The binder covers a patch of D-alanine–D-alanine ligase from Catalimonadaceae made up of an exposed strand edge, a stretch rich in aromatic side chains, and a nearby loop bearing a glutamate. All structures and outcomes here are computed predictions, with no experimental test behind them.

Target sequence: MKQTIAVVAGGSSSEYVISMKSAGLIMNCIDQERFDPYLVVIEKASWYAKHQNQAYPINRDDFSFKLNGHKIRFDFVYNIIHGTPGEDGKIQGYFDLLGIPYTGCDVTTSAITFNKSICKQLVHSHGVTTPQSIILRQSQPYTMAKLLQELNFPCFVKPNNGGSSFGASKVDQPEELEAAIAKAFEHDHEILIEEYILGRELTCGVYWEDGMARALPITEVVSKNAFFDYQAKYEGASEEITPARVDEDTTNRCQRLTERIYTLLGCRGLARIDYLMKDGELYFIEANTTPGCSPESIIPQQIRAAGLDIRKIVNDQLSV

Starting minibinder, 64 residues: RVIIVTARDDGDSFVLRAEDGRTLRLNREAARNPDFMEDVADFLEENGKPAAAAELRRWARRNR

Here is the predicted structure of the unmutated complex.
């Protein structure tokens, strides 16, 4: 008998559109001989299932909808909401209360990893190198004079909760700090002021297979691009190189560290760990427990580079 | 010479994927730069991807 699956997408963050595209990939991957999948969209104003180009309201009391007079319930959820409420534990708590199992991280892991400061402290306590940082809360007093005494420049100012770079700023000069703080507070009531690490951006996907964490090939993200053999005078482009052009020792160290962090944090499903590498040393930046998964996202790039079958990876998450 | 396998709208990004495993991700700041968007469109047309160039222009308009 086929299990009925909700592929849950959308959310209330700036990552709504990418969540919908990720859901498209997931829906195409699910084995319809084994499962009966429905796309369920979570929007601020309404929750609905989509079926044959029609929208059906979700009953939030039991996470069901009516199709042709029949109540459809879900045996399992594939959670692909990026950011809130899918990546911070909120939707997980809802499904836990209903007793509906779901993919990916549970409430605890999601909440811990969504909070950059807490996640950093946890992995640091287990020997993982992290940038030094200060947390500011909008509800708590601080003075620019005290901040300027405690900080070295350049520094990086970013929202504490969330997986996007929205609201993040590099601050080169003390005079820029107040504006950077204000910008970050537009996106979060807590912000992180972090040691600037001048290094290479590496990101490594990881998933659960056969009772262990398995790292994917590493991607390097480069702000300057070489796609156009022309003077680099354009902004807003980044180059993603998978596999990263780093030596075997660096690859192994990054992949082993990624598997260790994944396991330490109690992750499940597909995750992606972001690093900066300076002088051969890997600095943990953040963990993404519901990473982008559109065909052009980093995770699918890494799966392709490994020669792995993304369909198998997706369907295996539904059978555990 | 870079050979483009795919070029498509990826939501808040427009993404070009090359045969050699590299991808170029364009964000909203890029969308707001008409000269840059023209250069990318011309590149896509030179790569035999005129439909992708049209998609890029629509994406840029939506994301300015």
């Amino acid at each position: 008998m086929k299990q009925t699956i909700a592929v849950v997408a959308g959310g209330s963050s700036s990552e709504y559109v990418i969540s919908m595209k990720s859901a498209g990939l997931i829906m195409n991957c699910i084995d319809q001989e084994r499962f009966d999948p429905y796309l369920v969209v979570i929007e601020k104003a309404s929750w609905y299932a989509k079926h044959q180009n029609q929208a059906y309201p979700i009953n939030r009391d039991d996470f069901s909808f009516k199709l042709n007079g029949h109540k459809i319930r879900f045996d399992f959820v594939y959670n692909i909401i990026h950011g809130t409420p899918g990546e911070d534990g909120k939707i997980q708590g809802y499904f836990d209360l209903l007793g509906i199992p779901y993919t990916g991280c549970d409430v605890t892991t999601s909440a811990i990893t969504f909070n950059k400061s807490i996640c950093k402290q946890l992995v640091h306590s287990h020997g993982v190198t992290t940038p030094q940082s200060i947390i500011l809360r909008q509800s708590q007093p601080y003075t620019m004079a005290k901040l300027l005494q405690e900080l070295n420049f350049p520094c990086f100012v970013k929202p504490n909760n969330g997986g996007s770079s929205f609201g993040a700023s590099k601050v080169d000069q003390p005079e820029e700090l107040e504006a950077a703080i204000a910008k970050a507070f537009e996106h979060d009531h807590e912000i992180l002021i972090e040691e600037y690490i001048l290094g290479r951006e590496l990101t490594c996907g990881v998933y659960w297979e056969d009772g262990m964490a398995r790292a994917l090939p590493i991607t390097e993200v480069v702000s300057k691009n070489a796609f156009f053999d022309y003077q680099a005078k354009y902004e807003g482009a980044s180059e993603e190189i998978t596999p990263a052009r780093v030596d075997e020792d660096t690859t192994n160290r990054c992949q082993r560290l990624t598997e260790r962090i994944y396991t330490l944090l109690g992750c499940r499903g597909l995750a992606r760990i972001d690093y900066l590498m300076k002088d051969g040393e890997l600095y943990f930046i953040e963990a993404n427990t519901t990473p982008g998964c559109s065909p052009e996202s980093i995770i699918p790039q890494q799966i392709r580079a490994a020669g792995l079958d993304i369909r198998k990876i997706v369907n295996d998450q539904l059978s555990v | 010479r870079v050979i483009i396998v795919t070029a498509r709208d990826d939501g808040d990004s427009f993404v070009l994927r090359a045969e050699d495993g590299r991808t170029l991700r364009l964000n909203r700041e890029a969308a707001r730069n008409p000269d840059f968007m023209e250069d990318v469109a011309d590149f896509l047309e030179e790569n035999g991807k005129p439909a992708a160039a049209a998609e890029l222009r629509r994406w840029a308009r939506r994301n300015r």

The binder's third strand pairs with the target's strand edge, its second helix lies against the aromatic stretch, and its first two strands face the loop. Each mutant is compared with the parent, the best design so far, and mutations are always in the binder.

The first mutant combines alanine 30 to lysine, valine 40 to methionine and phenylalanine 43 to isoleucine. The alanine, in the first helix, rests on target Gly236, and the others, in the second, on target Phe228. It is a poorer predicted binder. No reliable pose emerges, and the effects cannot be separated.

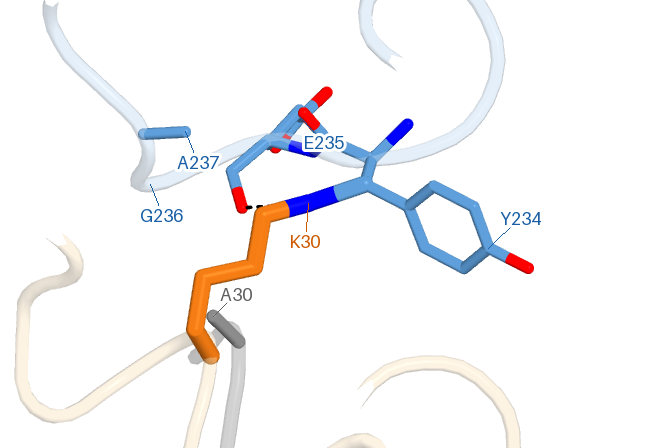
Alanine 30 to lysine near target Gly236, with the old side chain gray, the new one orange and target residues blue. Only one of the repeated predictions is pictured each time, with dashes for its possible hydrogen bonds; the discussion ignores those that don't recur across predictions.

Arginine 22 to methionine alters a third-strand residue that lies against target Phe227 and Ile241 and forms a salt bridge with Glu239, close to the target's Arg245. Predicted binding is much weaker. The binder cannot be placed with confidence, suggesting that a long nonpolar chain is no substitute for the charged one.

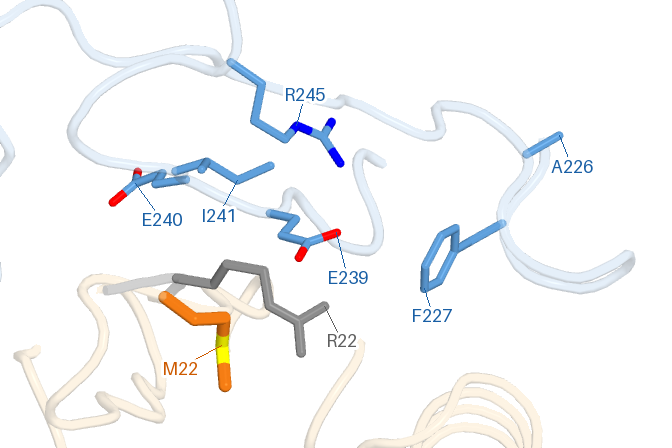
Arginine 22 to methionine, with target Phe227, Glu239 and Ile241.

Arginine 22 to glutamine puts a neutral polar group in the same place. This mutant is inferior by the score. Glutamine touches target Phe227 and Glu239 but lacks the salt bridge and the Ile241 contact, so polarity seems to replace only part of what arginine supplies.

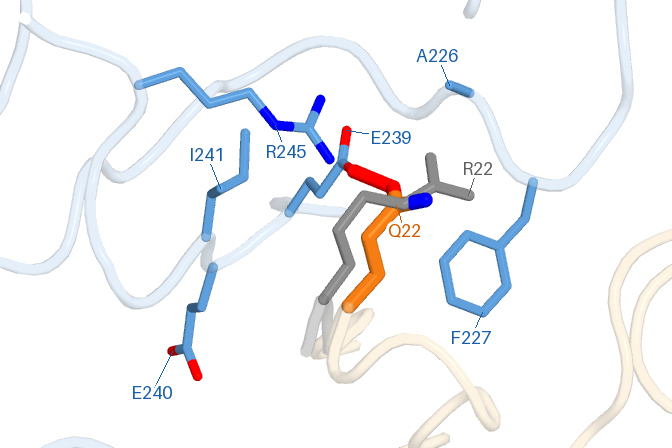
Arginine 22 to glutamine beside target Phe227 and Glu239.

Further along that strand comes arginine 25 to lysine. The arginine pairs its backbone with target Ser238, forms a salt bridge with Glu240 and hydrogen-bonds to the backbone of Glu296. The mutation is expected to reduce affinity. Lysine keeps the pairing and salt bridge but loses the bond to Glu296, which probably needs the reach of the guanidinium group.

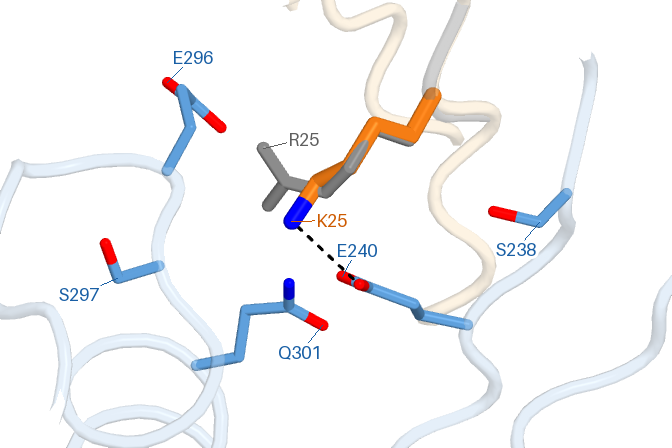
Arginine 25 to lysine among target Ser238, Glu240 and Glu296.

Aspartate 12 to asparagine, phenylalanine 36 to tyrosine and phenylalanine 43 to aspartate come together. The loop aspartate grazes target Ser14; both phenylalanines touch target Phe228, and the one at 36 also meets Tyr234 and Ala237. The mutant is superior by the score and becomes the parent.

Binder Asn12 now hydrogen-bonds to the backbone of target Ser14. On the second helix, Tyr36 bonds to target Gln231 and Asp43 to target Tyr230, and both pack against that tyrosine. The aromatic stretch thus seems to offer polar partners as well as rings, though no single mutation can take the credit.

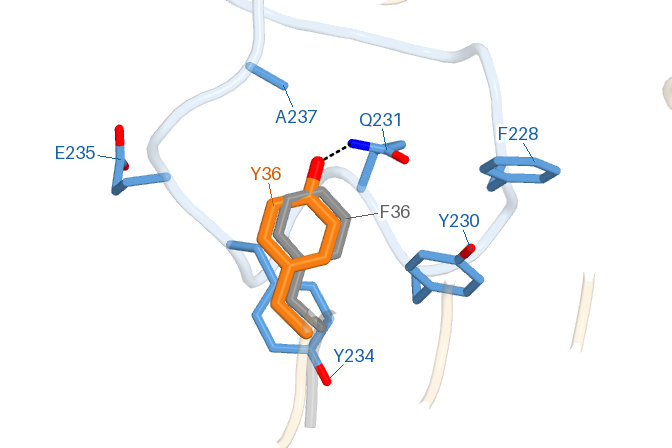
Phenylalanine 36 to tyrosine, with target Tyr230, Gln231 and Tyr234.

Aspartate 20 to glutamine changes a loop residue that has no steady contact with the target. It is predicted to be advantageous and is carried forward. The glutamine only brushes target Thr242, but binder Gly21 gains a backbone hydrogen bond to that residue. The benefit may be indirect, with the loop settling so that the strand pairing extends.

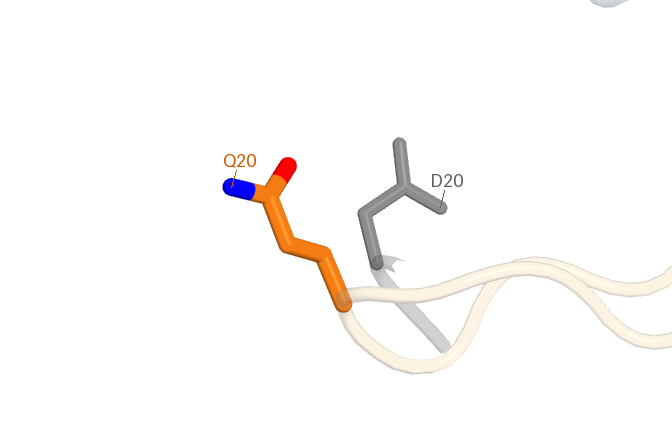
Aspartate 20 to glutamine, with no target residue near enough to draw.

Another mutant joins valine 2 to serine, arginine 17 to methionine and tyrosine 36 to histidine. On the target, the valine touches Phe227, the arginine pairs with Glu296 beside Arg304, and the tyrosine lies against Tyr230, Tyr234 and Ala237. The result is a far poorer predicted binder. Methionine touches Glu296 without a salt bridge, histidine turns to target Ala232 and Lys233, and much of the packing around Phe227 disappears. Any of these could contribute.

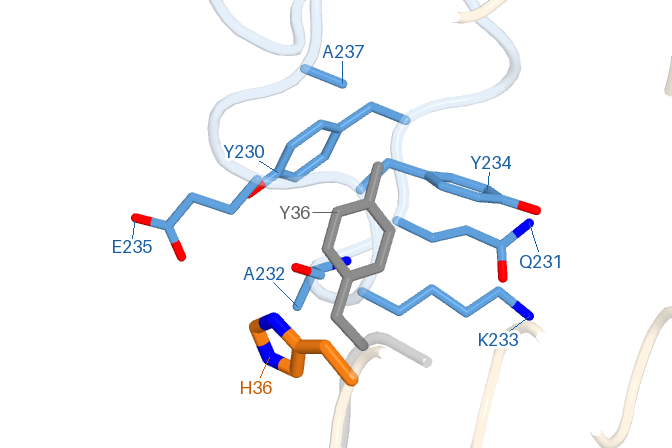
Tyrosine 36 to histidine, with target Tyr230, Ala232, Lys233 and Tyr234.

Tyrosine 36 to phenylalanine simply removes the hydroxyl from the ring facing target Tyr230, Tyr234 and Ala237. Predicted binding is weaker. The ring keeps those neighbours, while packing around target Phe227 and Phe228 rearranges. The hydroxyl appears useful, but its bond to target Gln231 is not seen in this parent, so the contacts leave the reason uncertain.

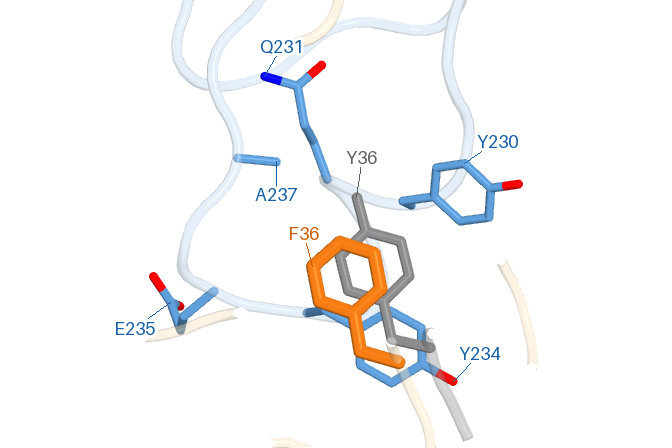
Tyrosine 36 to phenylalanine against target Tyr230, Tyr234 and Ala237.

Aspartate 9 to glutamate, arginine 17 to glutamate and alanine 30 to methionine replace residues that respectively graze target Lys21, pair with Glu296 and rest on Gly236. The combination is predicted to be severely damaging. It gives no dependable pose. Repulsion between binder Glu17 and target Glu296 is plausible, as is crowding at position 30.

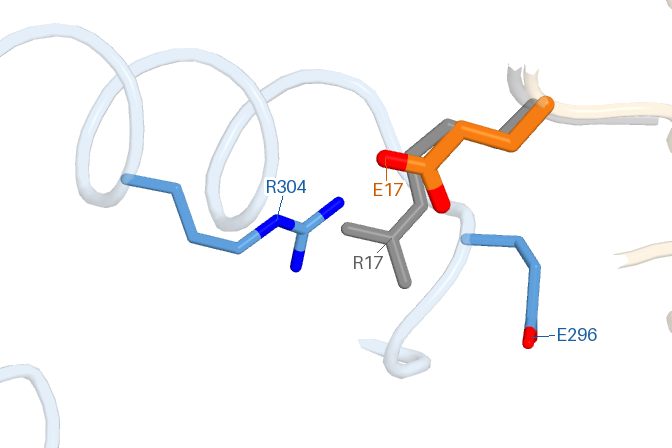
Arginine 17 to glutamate near target Glu296 and Arg304.

Glutamate 29 to glutamine affects a first-helix residue lying against target Glu235 and Gly236. The mutation is expected to enhance affinity, and this mutant becomes the parent. Glutamine keeps the same packing, so the gain probably comes from removing a negative charge beside Glu235 while preserving the shape.

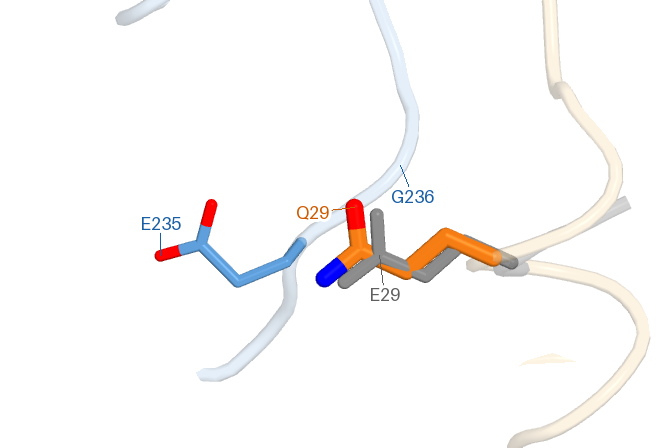
Glutamate 29 to glutamine beside target Glu235 and Gly236.

Asparagine 12 to glutamate is combined with arginine 25 to alanine and aspartate 35 to asparagine. In the parent, these residues respectively bond to target Ser14, link Ser238, Glu240 and Glu296, and touch Tyr234. The mutant is far inferior by the score. Its placement is uncertain; losing the arginine is a likely cause, since even lysine falls short there.

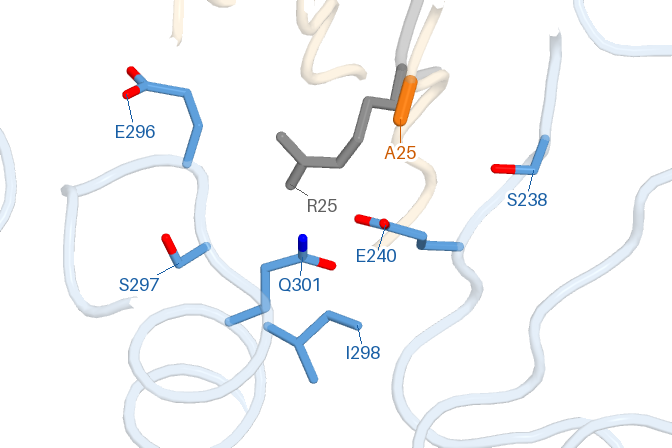
Arginine 25 to alanine, with target Ser238, Glu240 and Glu296.

Arginine 8 to valine shortens a first-strand side chain that forms a salt bridge with target Glu296. Predicted binding is far weaker. Valine still touches the glutamate, but the pose shifts, and binder Asp10 loses its hydrogen bond to target Ser294 as Val2 and Ile4 of the binder leave target Phe227. The salt bridge may help orient the whole binder.

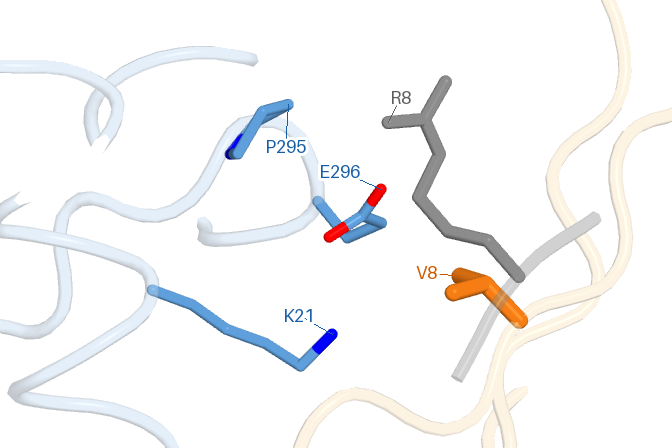
Arginine 8 to valine near target Pro295 and Glu296.

Arginine 8 to lysine, arginine 22 to phenylalanine and aspartate 43 to phenylalanine alter the respective partners of target Glu296, Glu239 and Tyr230. Together they are expected to reduce affinity sharply. No trustworthy pose results. Phenylalanine can supply neither the salt bridge at 22 nor the hydrogen bond at 43, which may explain the loss, and the lysine cannot be judged separately.

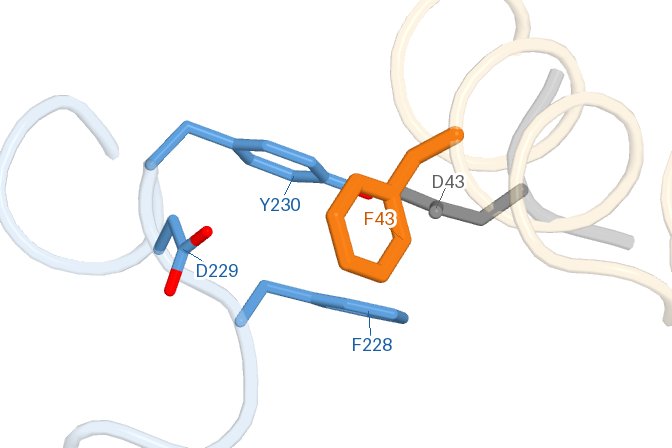
Aspartate 43 to phenylalanine, laid onto the parent's pose beside target Phe228 and Tyr230.

Valine 15 to asparagine changes a second-strand residue that rests against target Glu296. This is a much poorer predicted binder, with no well-defined position on the target. Valine favors strands and offers a compact nonpolar surface, so asparagine may disturb either the sheet or its fit against the glutamate.

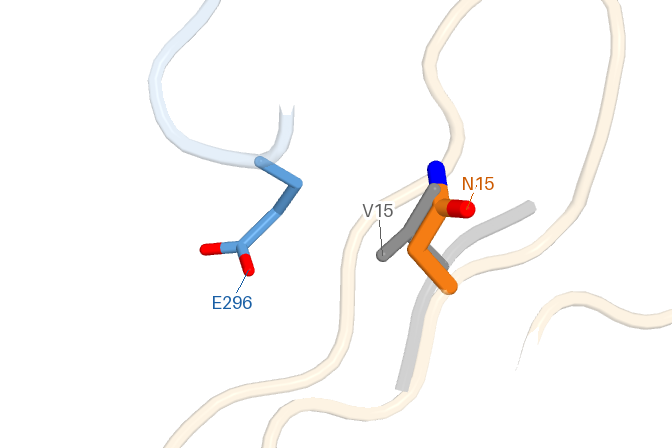
Valine 15 to asparagine next to target Glu296.

Arginine 8 to methionine, arginine 22 to asparagine and arginine 25 to tyrosine replace residues paired with target Glu296, Glu239 and Glu240. The set is predicted to be highly damaging. The complex has no reliable geometry, consistent with a need for positive charges opposite these glutamates.

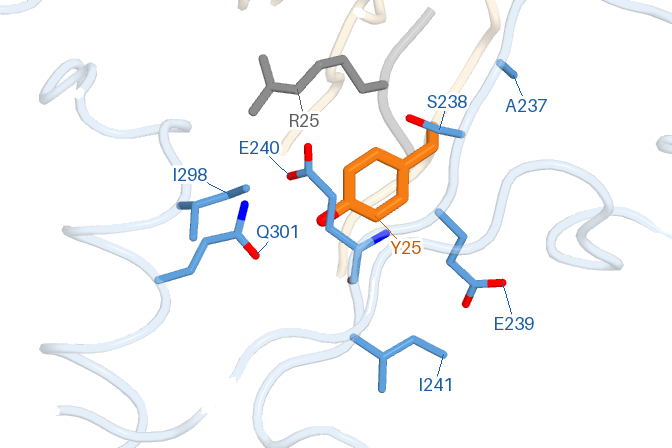
Arginine 25 to tyrosine, overlaid on the parent's pose near target Ser238 and Glu240.

Aspartate 39 to glutamate lengthens a second-helix residue that hydrogen-bonds with target Tyr230 and Tyr234 and forms a salt bridge with Lys233. By the score it is greatly inferior. Glutamate still touches both tyrosines and bonds to Tyr234, but the salt bridge and the backbone hydrogen bond with Tyr230 are gone. The extra methylene probably puts the carboxylate out of position.

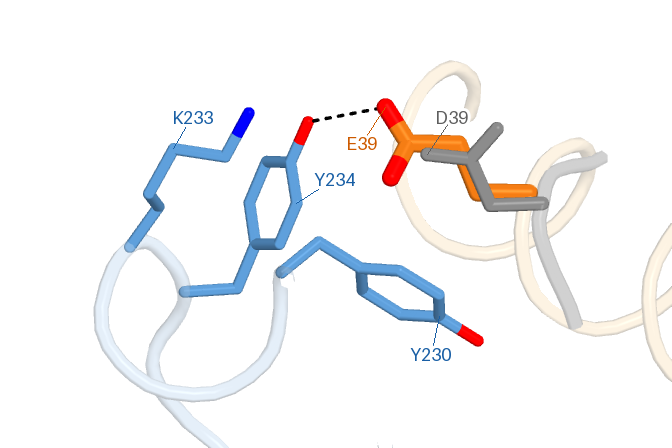
Aspartate 39 to glutamate among target Tyr230, Lys233 and Tyr234.

Arginine 8 to glutamine exchanges a charged partner of target Glu296 for a neutral amide. A large reduction in affinity is expected. Glutamine hydrogen-bonds to Glu296, yet contacts elsewhere with target Phe227 and Phe228 are lost. As with valine, touching the glutamate seems insufficient without arginine's charge and reach.

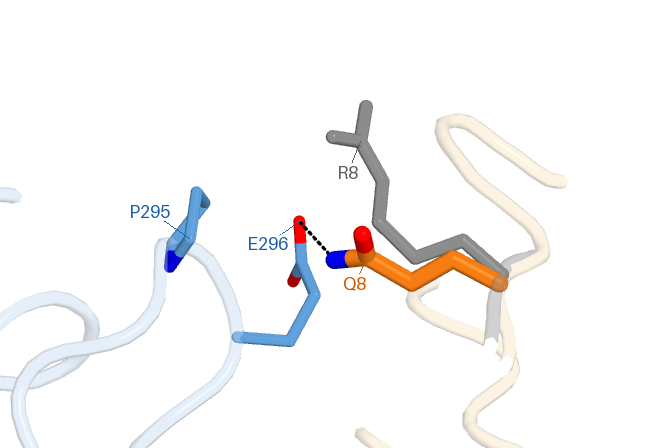
Arginine 8 to glutamine, with target Pro295 and Glu296.

The best design overall carries aspartate 12 to asparagine, aspartate 20 to glutamine, glutamate 29 to glutamine, phenylalanine 36 to tyrosine and phenylalanine 43 to aspartate. It is a far better predicted binder than the start, with a confidently modelled interface.

Final sequence: RVIIVTARDDGNSFVLRAEQGRTLRLNRQAARNPDYMEDVADDLEENGKPAAAAELRRWARRNR

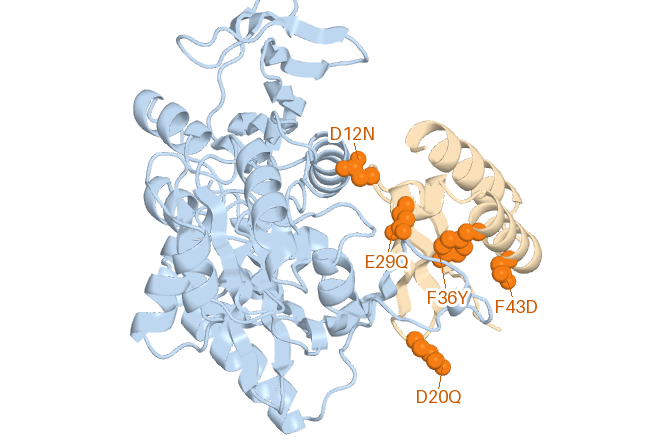
The final complex, with the target pale blue, the binder pale orange and side chains that differ from the start as orange spheres.

Against this target, the predictions favor a binder whose backbone pairs along the edge from target Gly236 to Thr242, with arginines facing the glutamates. Binder Arg8, Arg22 and Arg25 meet target Glu296, Glu239 and Glu240 respectively. The binder's compact Val15 is also preferred beside Glu296, and its Arg17 may help there, though it is never changed alone.

At the aromatic stretch, the favored designs cover target Phe227 and Phe228 with nonpolar side chains and place a tyrosine at binder position 36 and a short aspartate at 39. Glutamine is preferred to the starting acids at 20 and 29, while binder Asn12 and Asp43 are supported only as part of a group. The changes to avoid are neutralizing the arginines, putting an acid beside target Glu235, and seemingly conservative swaps, such as lysine at 25 or glutamate at 39, that keep a charge but alter its geometry.